# Mutating a minibinder against a PadR-domain protein

The target was the transcription regulator PadR N-terminal domain-containing protein from Candidatus Marsarchaeota group 2, possibly represented here by a single domain.

Target sequence: MVSGIRLTTIDKLLIDKHLSVYPSYIVIMRRRQSEKVLRGIITLLILLELYRAPKHGYELQKRLNGALGYTLPAGSVYVLLRSLTRRGYVRVTSSQRVRGRRVVMYELTEDGKAFLKAHREPLRIVGQVLVQILSAIDSIE

Starting binder sequence: SKPKTPEEKANITSNLGLLQKFNVEMLIDSYEEDLRKIAEDDSGVSEEEKERRRKFALIEFQFVLPIIKSIFKILLYIALNN

All structures and effects on binding described here were computed, and none was checked by experiment.

## 1. L75P

Leu75, in the binder's second helix, rested against target Val129. Our calculations indicated that L75P disfavored complex formation. The mutant could not be placed reliably on the target. Proline lacks the backbone NH that a helix needs, so it probably distorted the helix as well as removing a hydrophobic contact.

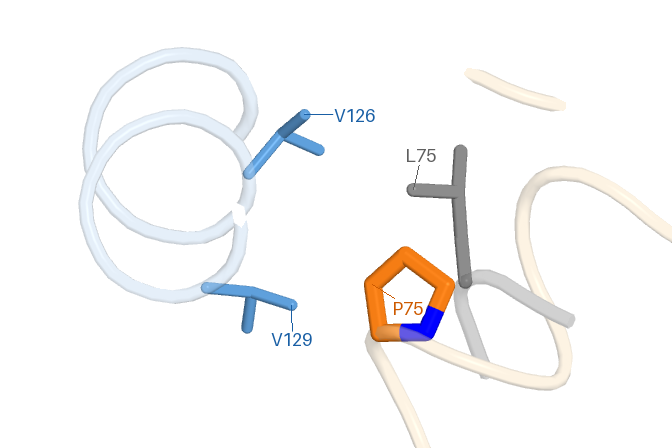
L75P beside target Val126 and Val129, with the old side chain in gray, the new one in orange and target residues in blue. Here and below, any dashes link polar atoms that lie close in one sampled model; a bond that most other predictions lack is treated as absent in the text.

## 2. N82T

Asn82, the binder's last residue, lay against target Gln132 and hydrogen-bonded to it. In silico, N82T left affinity essentially unaltered, and the starting design was kept. Threonine still touched Gln132 but made no hydrogen bond, suggesting that this bond at the chain's end was worth little.

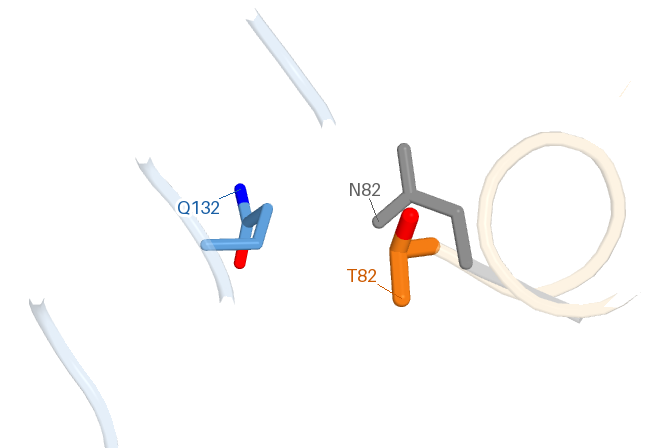
N82T beside target Gln132.

## 3. A79I

Ala79, in the binder's second helix, only grazed target Ile125 and Val129. A79I was predicted to weaken binding. No dependable binding arrangement emerged. Although the neighboring surface was hydrophobic, the larger, β-branched isoleucine may have been too bulky for the space.

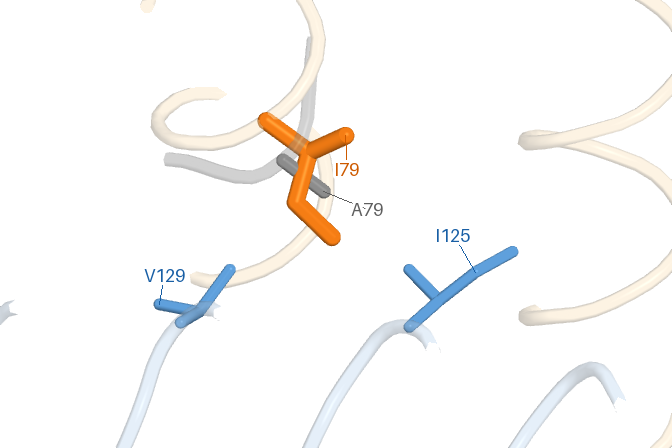
A79I with target Ile125 and Val129.

## 4. E60W

Glu60, in the binder's second helix, lay along target Arg32 and Lys36 and formed a salt bridge with Arg32. With E60W, computed affinity fell far below that of the best design so far. The mutant's position on the target was uncertain. Tryptophan removed the negative charge facing these basic residues and added a large ring, and either change could have been costly.

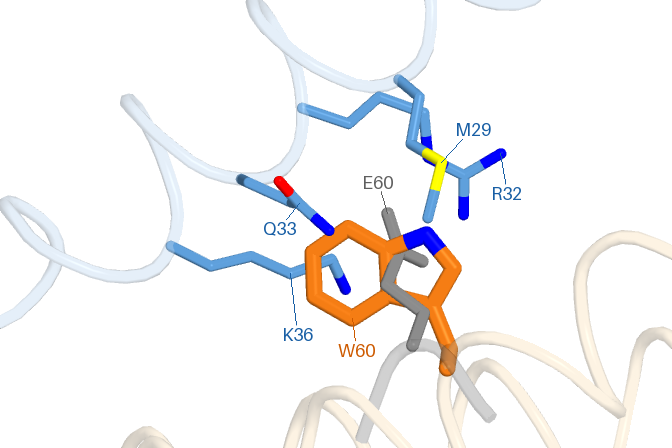
E60W, with the mutant overlaid on the earlier design's pose, near target Arg32, Gln33 and Lys36.

## 5. E25K

Glu25, in the binder's first helix, leaned against target Arg87 and formed a salt bridge with it. Introduced into this binder, E25K was a large setback for predicted binding. Modeling gave no trustworthy complex. The likely cause was charge reversal, which would turn attraction to Arg87 into repulsion.

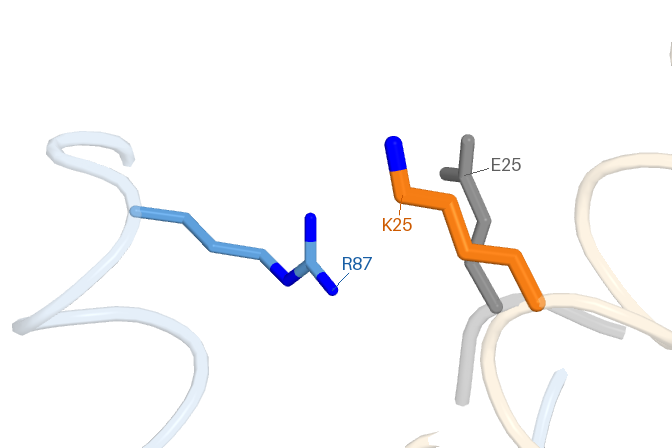
E25K beside target Arg87.

## 6. D29E

Asp29, in the binder's first helix, touched and hydrogen-bonded to target Ser83 and formed salt bridges with target Arg86 and Arg87. Our calculations indicated that D29E was neutral toward complex formation, so it was not adopted. Glutamate retained the Ser83 hydrogen bond and the Arg87 bridge but lost the bridge to Arg86. Preserving the acid apparently mattered more than its exact reach.

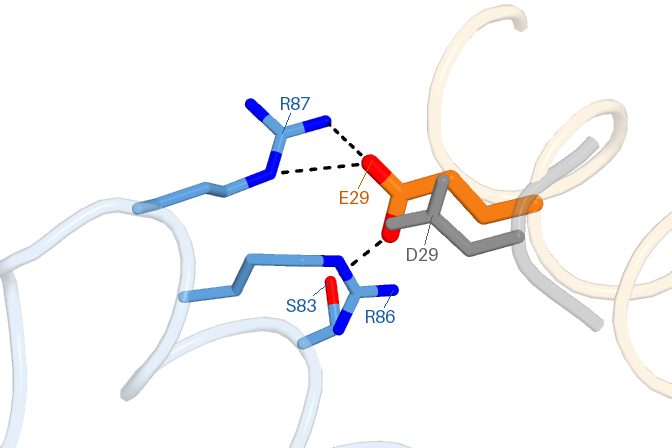
D29E with target Ser83, Arg86 and Arg87.

## 7. N23F

Asn23, in the binder's first helix, hydrogen-bonded to the backbone of target Gly40. In silico, N23F raised affinity for the target, and this mutant became the best design so far.

The phenylalanine settled against target Gly40 and Ile41. Binder Val64 also gained contact with target Val37, and binder Leu75 with target Val126, while some packing at binder Glu25, Asp29 and Asn82 was lost. Glycine leaves an open patch on a helix surface, and covering it and the adjacent isoleucine with a ring probably outweighed the lost hydrogen bond.

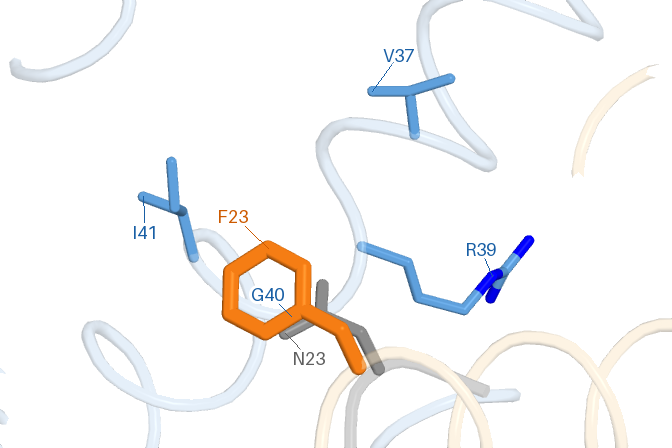
N23F with target Val37, Arg39, Gly40 and Ile41.

## 8. E60K

In the design now carrying N23F, binder Glu60 still lay against target Arg32 and Lys36, with its salt bridge to Arg32. E60K was predicted to weaken binding greatly. The mutant found no convincing placement. Lysine would put a positive charge next to these basic residues. Together with E60W, this suggested that the site needed an acid.

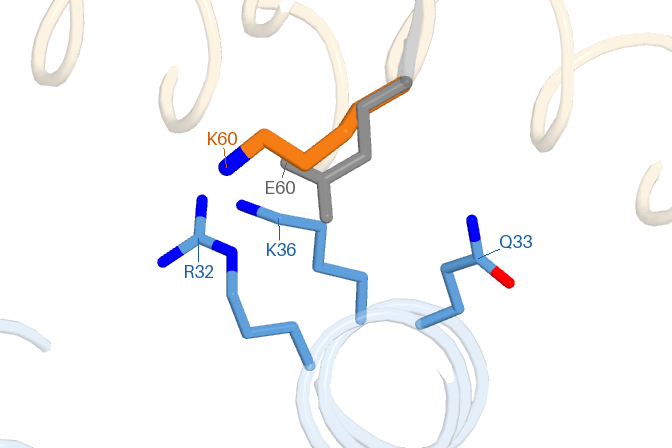
E60K, with the mutant overlaid on the earlier design's pose, near target Arg32, Gln33 and Lys36.

## 9. F63Q

Phe63, in the binder's second helix, sat against target Gln33. With F63Q, computed affinity was neither raised nor lowered relative to the best design so far, and the phenylalanine stayed. Glutamine merely brushed target Leu7, Ile15, Met29 and Gln33, while binder Gln62 picked up contact with target Ile5. The ring seemed dispensable, unless that new contact made up for it.

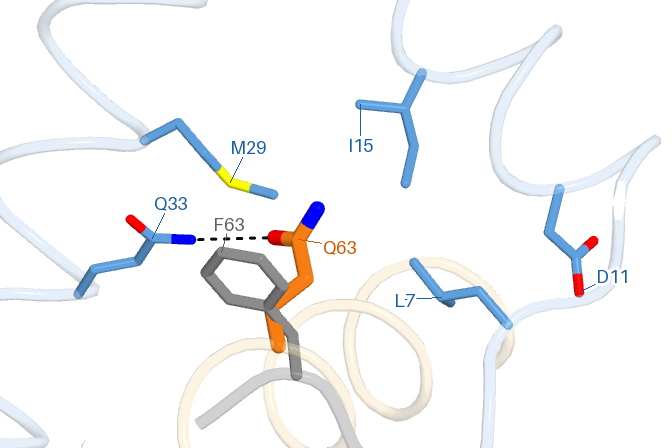
F63Q with target Leu7, Ile15, Met29 and Gln33.

## 10. L18F

Leu18, in the binder's first helix, was by now only in light contact with target Ala118, His119 and Pro122. Introduced into this binder, L18F was an improvement for predicted binding, and it was carried forward with N23F.

Phenylalanine made firmer contact with Ala118 and His119, probably because its broad ring covered a surface that leucine had scarcely reached. Binder Arg36 also no longer sat close to the like-charged target Arg86.

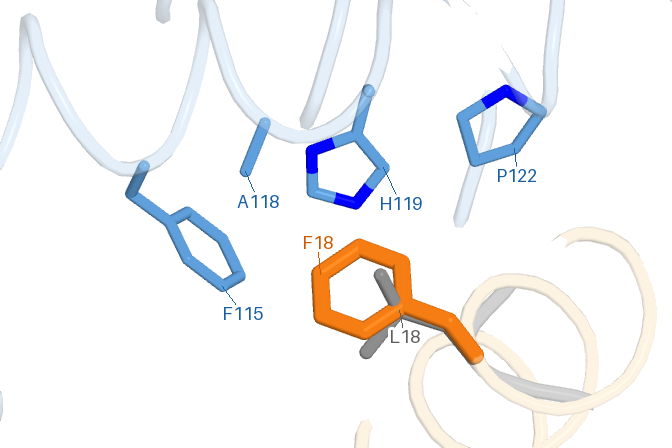
L18F with target Phe115, Ala118, His119 and Pro122.

## 11. F22N

Phe22, in the binder's first helix, nestled among target Gly40, Thr43, Leu44, Phe115 and His119. Our calculations indicated that F22N disfavored complex formation. Asparagine kept contact with Phe115 and hydrogen-bonded to His119, but lost Gly40, Thr43 and Leu44. Binder Phe18 gained contact with target Phe115 and Pro122. Neither gain appeared to compensate for leaving a largely hydrophobic pocket underfilled.

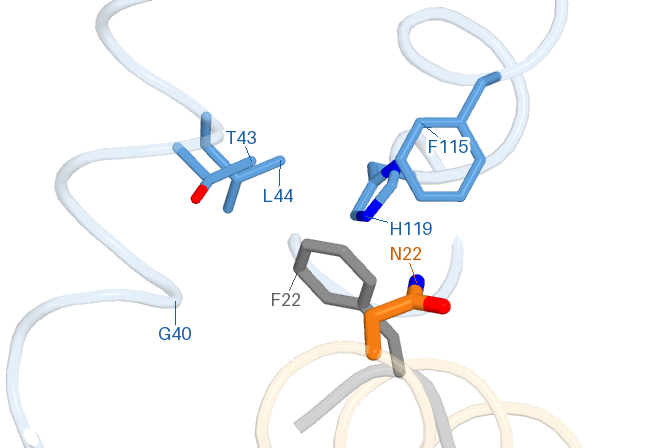
F22N among target Gly40, Thr43, Leu44, Phe115 and His119.

## 12. E32K

Glu32, in the binder's first helix, had no persistent contact with the target. In silico, E32K did not appreciably alter affinity, and it was set aside. Lysine made no lasting contact either, though a few contacts shifted elsewhere. This charge reversal was probably tolerated because, unlike those at binder positions 25 and 60, it faced no target residue.

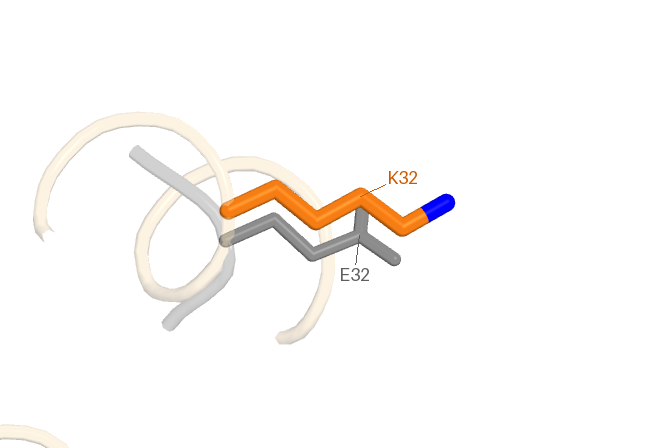
E32K, with no target residue near enough to be drawn.

## 13. F18Y

Binder Phe18 lay against target Ala118 and His119. F18Y had no clear effect on predicted binding, so phenylalanine was retained. Tyrosine kept the same partners, which suggested that the ring was the useful feature and the hydroxyl added little. Binder Asp29 gained a salt bridge with target Arg39, while binder Arg36 again approached target Arg86.

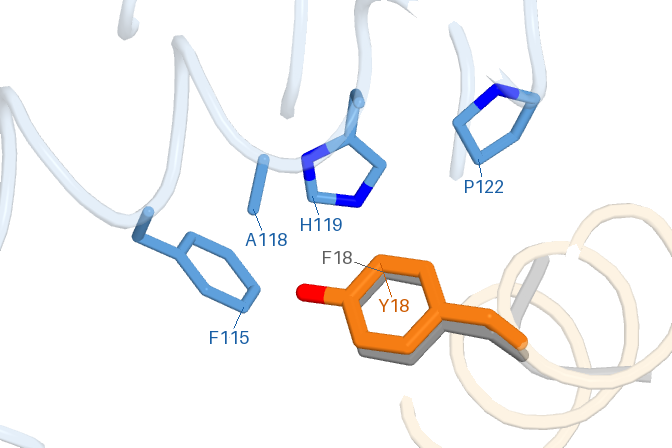
F18Y with target Phe115, Ala118, His119 and Pro122.

## 14. S30W

Ser30, in the binder's first helix, hydrogen-bonded to target Lys36 and touched target Arg39. With S30W, computed affinity was lower than for the best design so far. Tryptophan spread across target Lys36, Arg39, Ser76 and Val79, but the hydrogen bond disappeared, as did binder Leu75's contact with target Val126. Despite touching more of the target, a bulky ring seemed poorly suited to this charged spot.

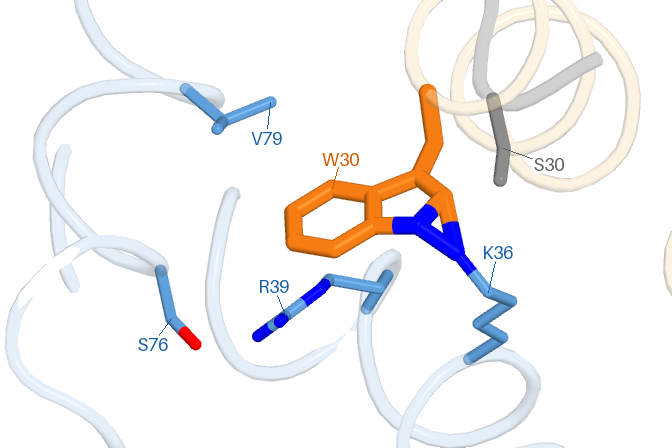
S30W with target Lys36, Arg39, Ser76 and Val79.

## 15. S30D

The next mutation also replaced binder Ser30, with its hydrogen bond to target Lys36 and contact with target Arg39. Introduced into this binder, S30D was a neutral change for predicted binding and was not kept.

Aspartate formed salt bridges with both residues. However, the hydrogen bonds from binder Met26's backbone to target Arg39 and from binder Asp29 to target Ser83 were lost, possibly canceling the gain. A small polar residue seemed sufficient here, whether charged or not.

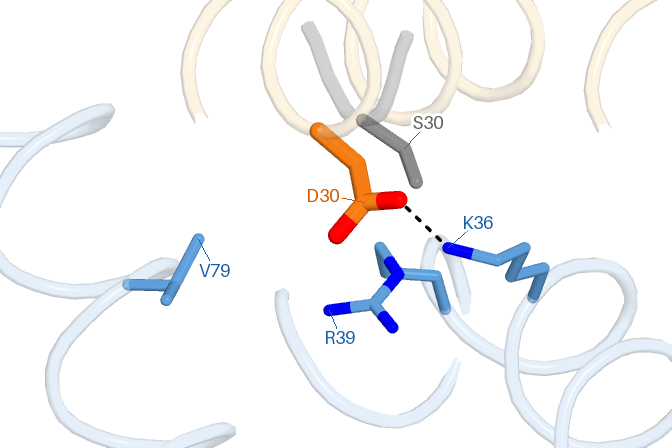
S30D with target Lys36, Arg39 and Val79.

## 16. D29Y

Binder Asp29 hydrogen-bonded to target Ser83 and formed a salt bridge with target Arg87. Our calculations indicated that D29Y disfavored complex formation. Tyrosine lay against both residues and hydrogen-bonded to Arg87, but the salt bridge and the bond to Ser83 were gone. Since glutamate had been tolerated earlier, the missing negative charge was a likely cause, though added bulk may have contributed.

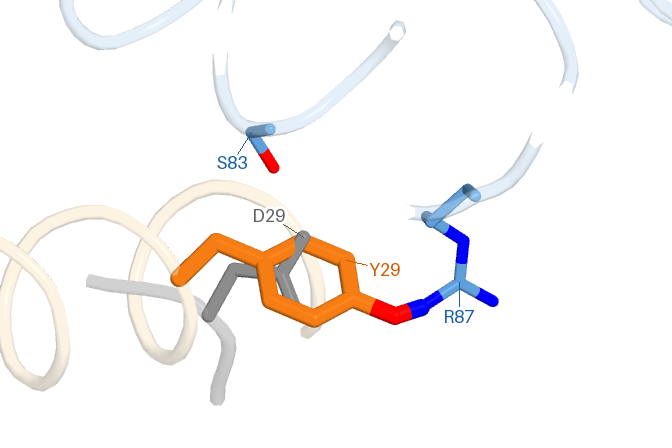
D29Y with target Ser83 and Arg87.

## 17. K37R

Lys37, in the binder's first helix, only skimmed target Val79. In silico, K37R left affinity about the same, and lysine was retained. Arginine established no stable contact with the target. Exchanging one long basic side chain for another at the interface's edge presumably changed little.

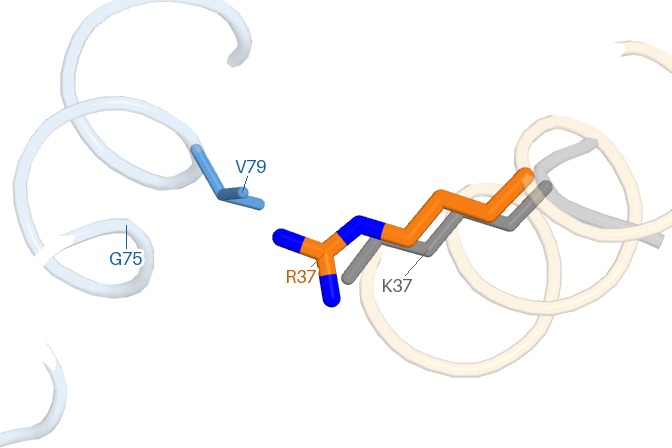
K37R near target Gly75 and Val79.

## 18. Q62M

Gln62, in the binder's second helix, had no consistent partner on the target. Q62M was predicted to have no real effect on binding and was not adopted. Methionine made glancing contact with target Leu7 and Asp11, and binder Ile59 met target Ile15. These peripheral contacts were apparently too slight to matter.

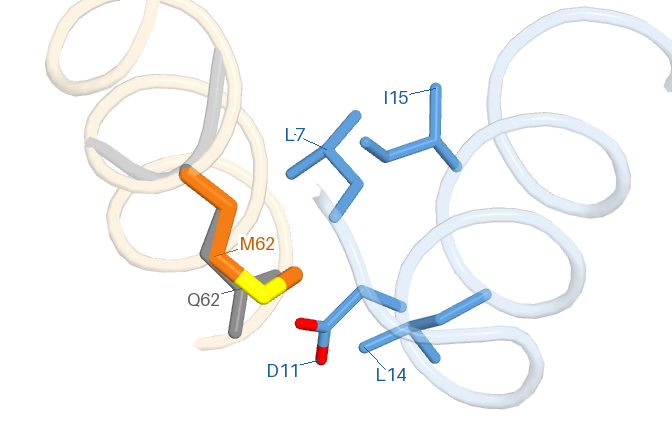
Q62M, with the old binder overlaid on the new pose, near target Leu7, Asp11, Leu14 and Ile15.

## 19. E60N

Binder Glu60 remained against target Arg32 and Lys36, salt-bridged to Arg32. With E60N, computed affinity was lower than for the best design so far. Asparagine hydrogen-bonded to target Gln33 but lost its hold on both basic residues. Every replacement tried here removed the negative charge and fared worse, pointing to a need for the acid. The larger losses with tryptophan and lysine may have reflected additional crowding and repulsion, respectively.

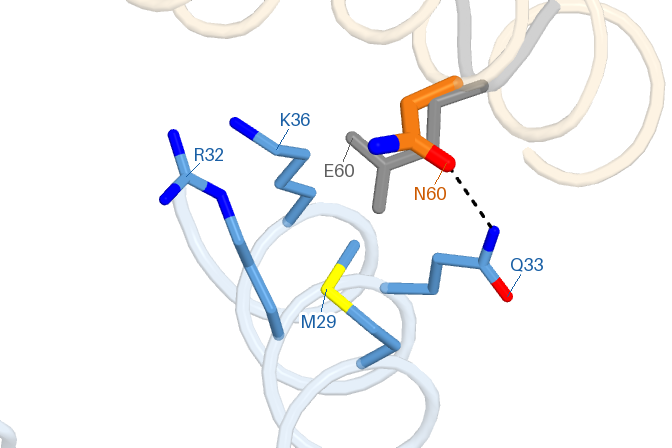
E60N with target Met29, Arg32, Gln33 and Lys36.

## The final design and what the target wants

The best design overall carried N23F and L18F, and was predicted to bind far better than the starting design, with a confidently modeled interface.

Final binder sequence: SKPKTPEEKANITSNLGFLQKFFVEMLIDSYEEDLRKIAEDDSGVSEEEKERRRKFALIEFQFVLPIIKSIFKILLYIALNN

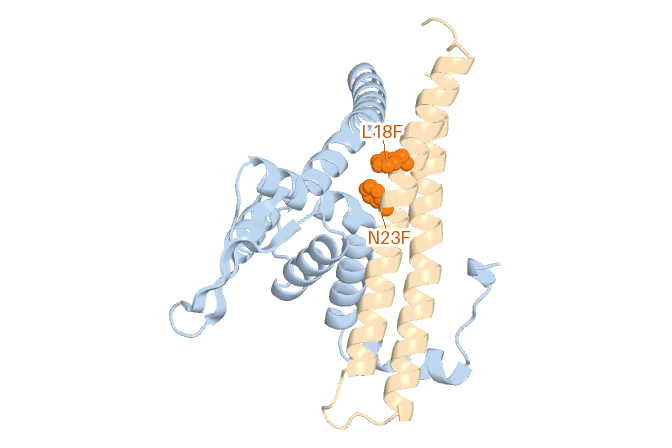
The whole final complex, with the target in pale blue, the binder in pale orange and the side chains changed by L18F and N23F as orange spheres.

The predictions favored a cluster of aromatic residues on the binder's first helix: phenylalanine or tyrosine at position 18 against target Ala118 and His119, phenylalanine at 22 in the pocket by target Leu44 and Phe115, and phenylalanine at 23 over target Gly40 and Ile41. On the second helix, they favored keeping Leu75 against target Val126 and Val129, with a small residue at binder position 79.

Opposite the target's basic residues, the predictions favored glutamate at binder position 60 for Arg32 and Lys36, aspartate or glutamate at 29 for Ser83 and Arg87, and serine or aspartate at 30 for Lys36 and Arg39. Binder Glu33 and Asp34 also formed salt bridges with the target, but were never varied. The substitutions tried at binder positions 32, 37, 62, 63 and 82 made little difference.

The modeled outcomes argued against lysine at binder positions 25 and 60, bulky rings at 29, 30 and 60, asparagine at 22 and 60, proline at 75 and isoleucine at 79. Added rings paid off over the target's uncharged patches, whereas its basic patches were better served by acidic or small polar side chains.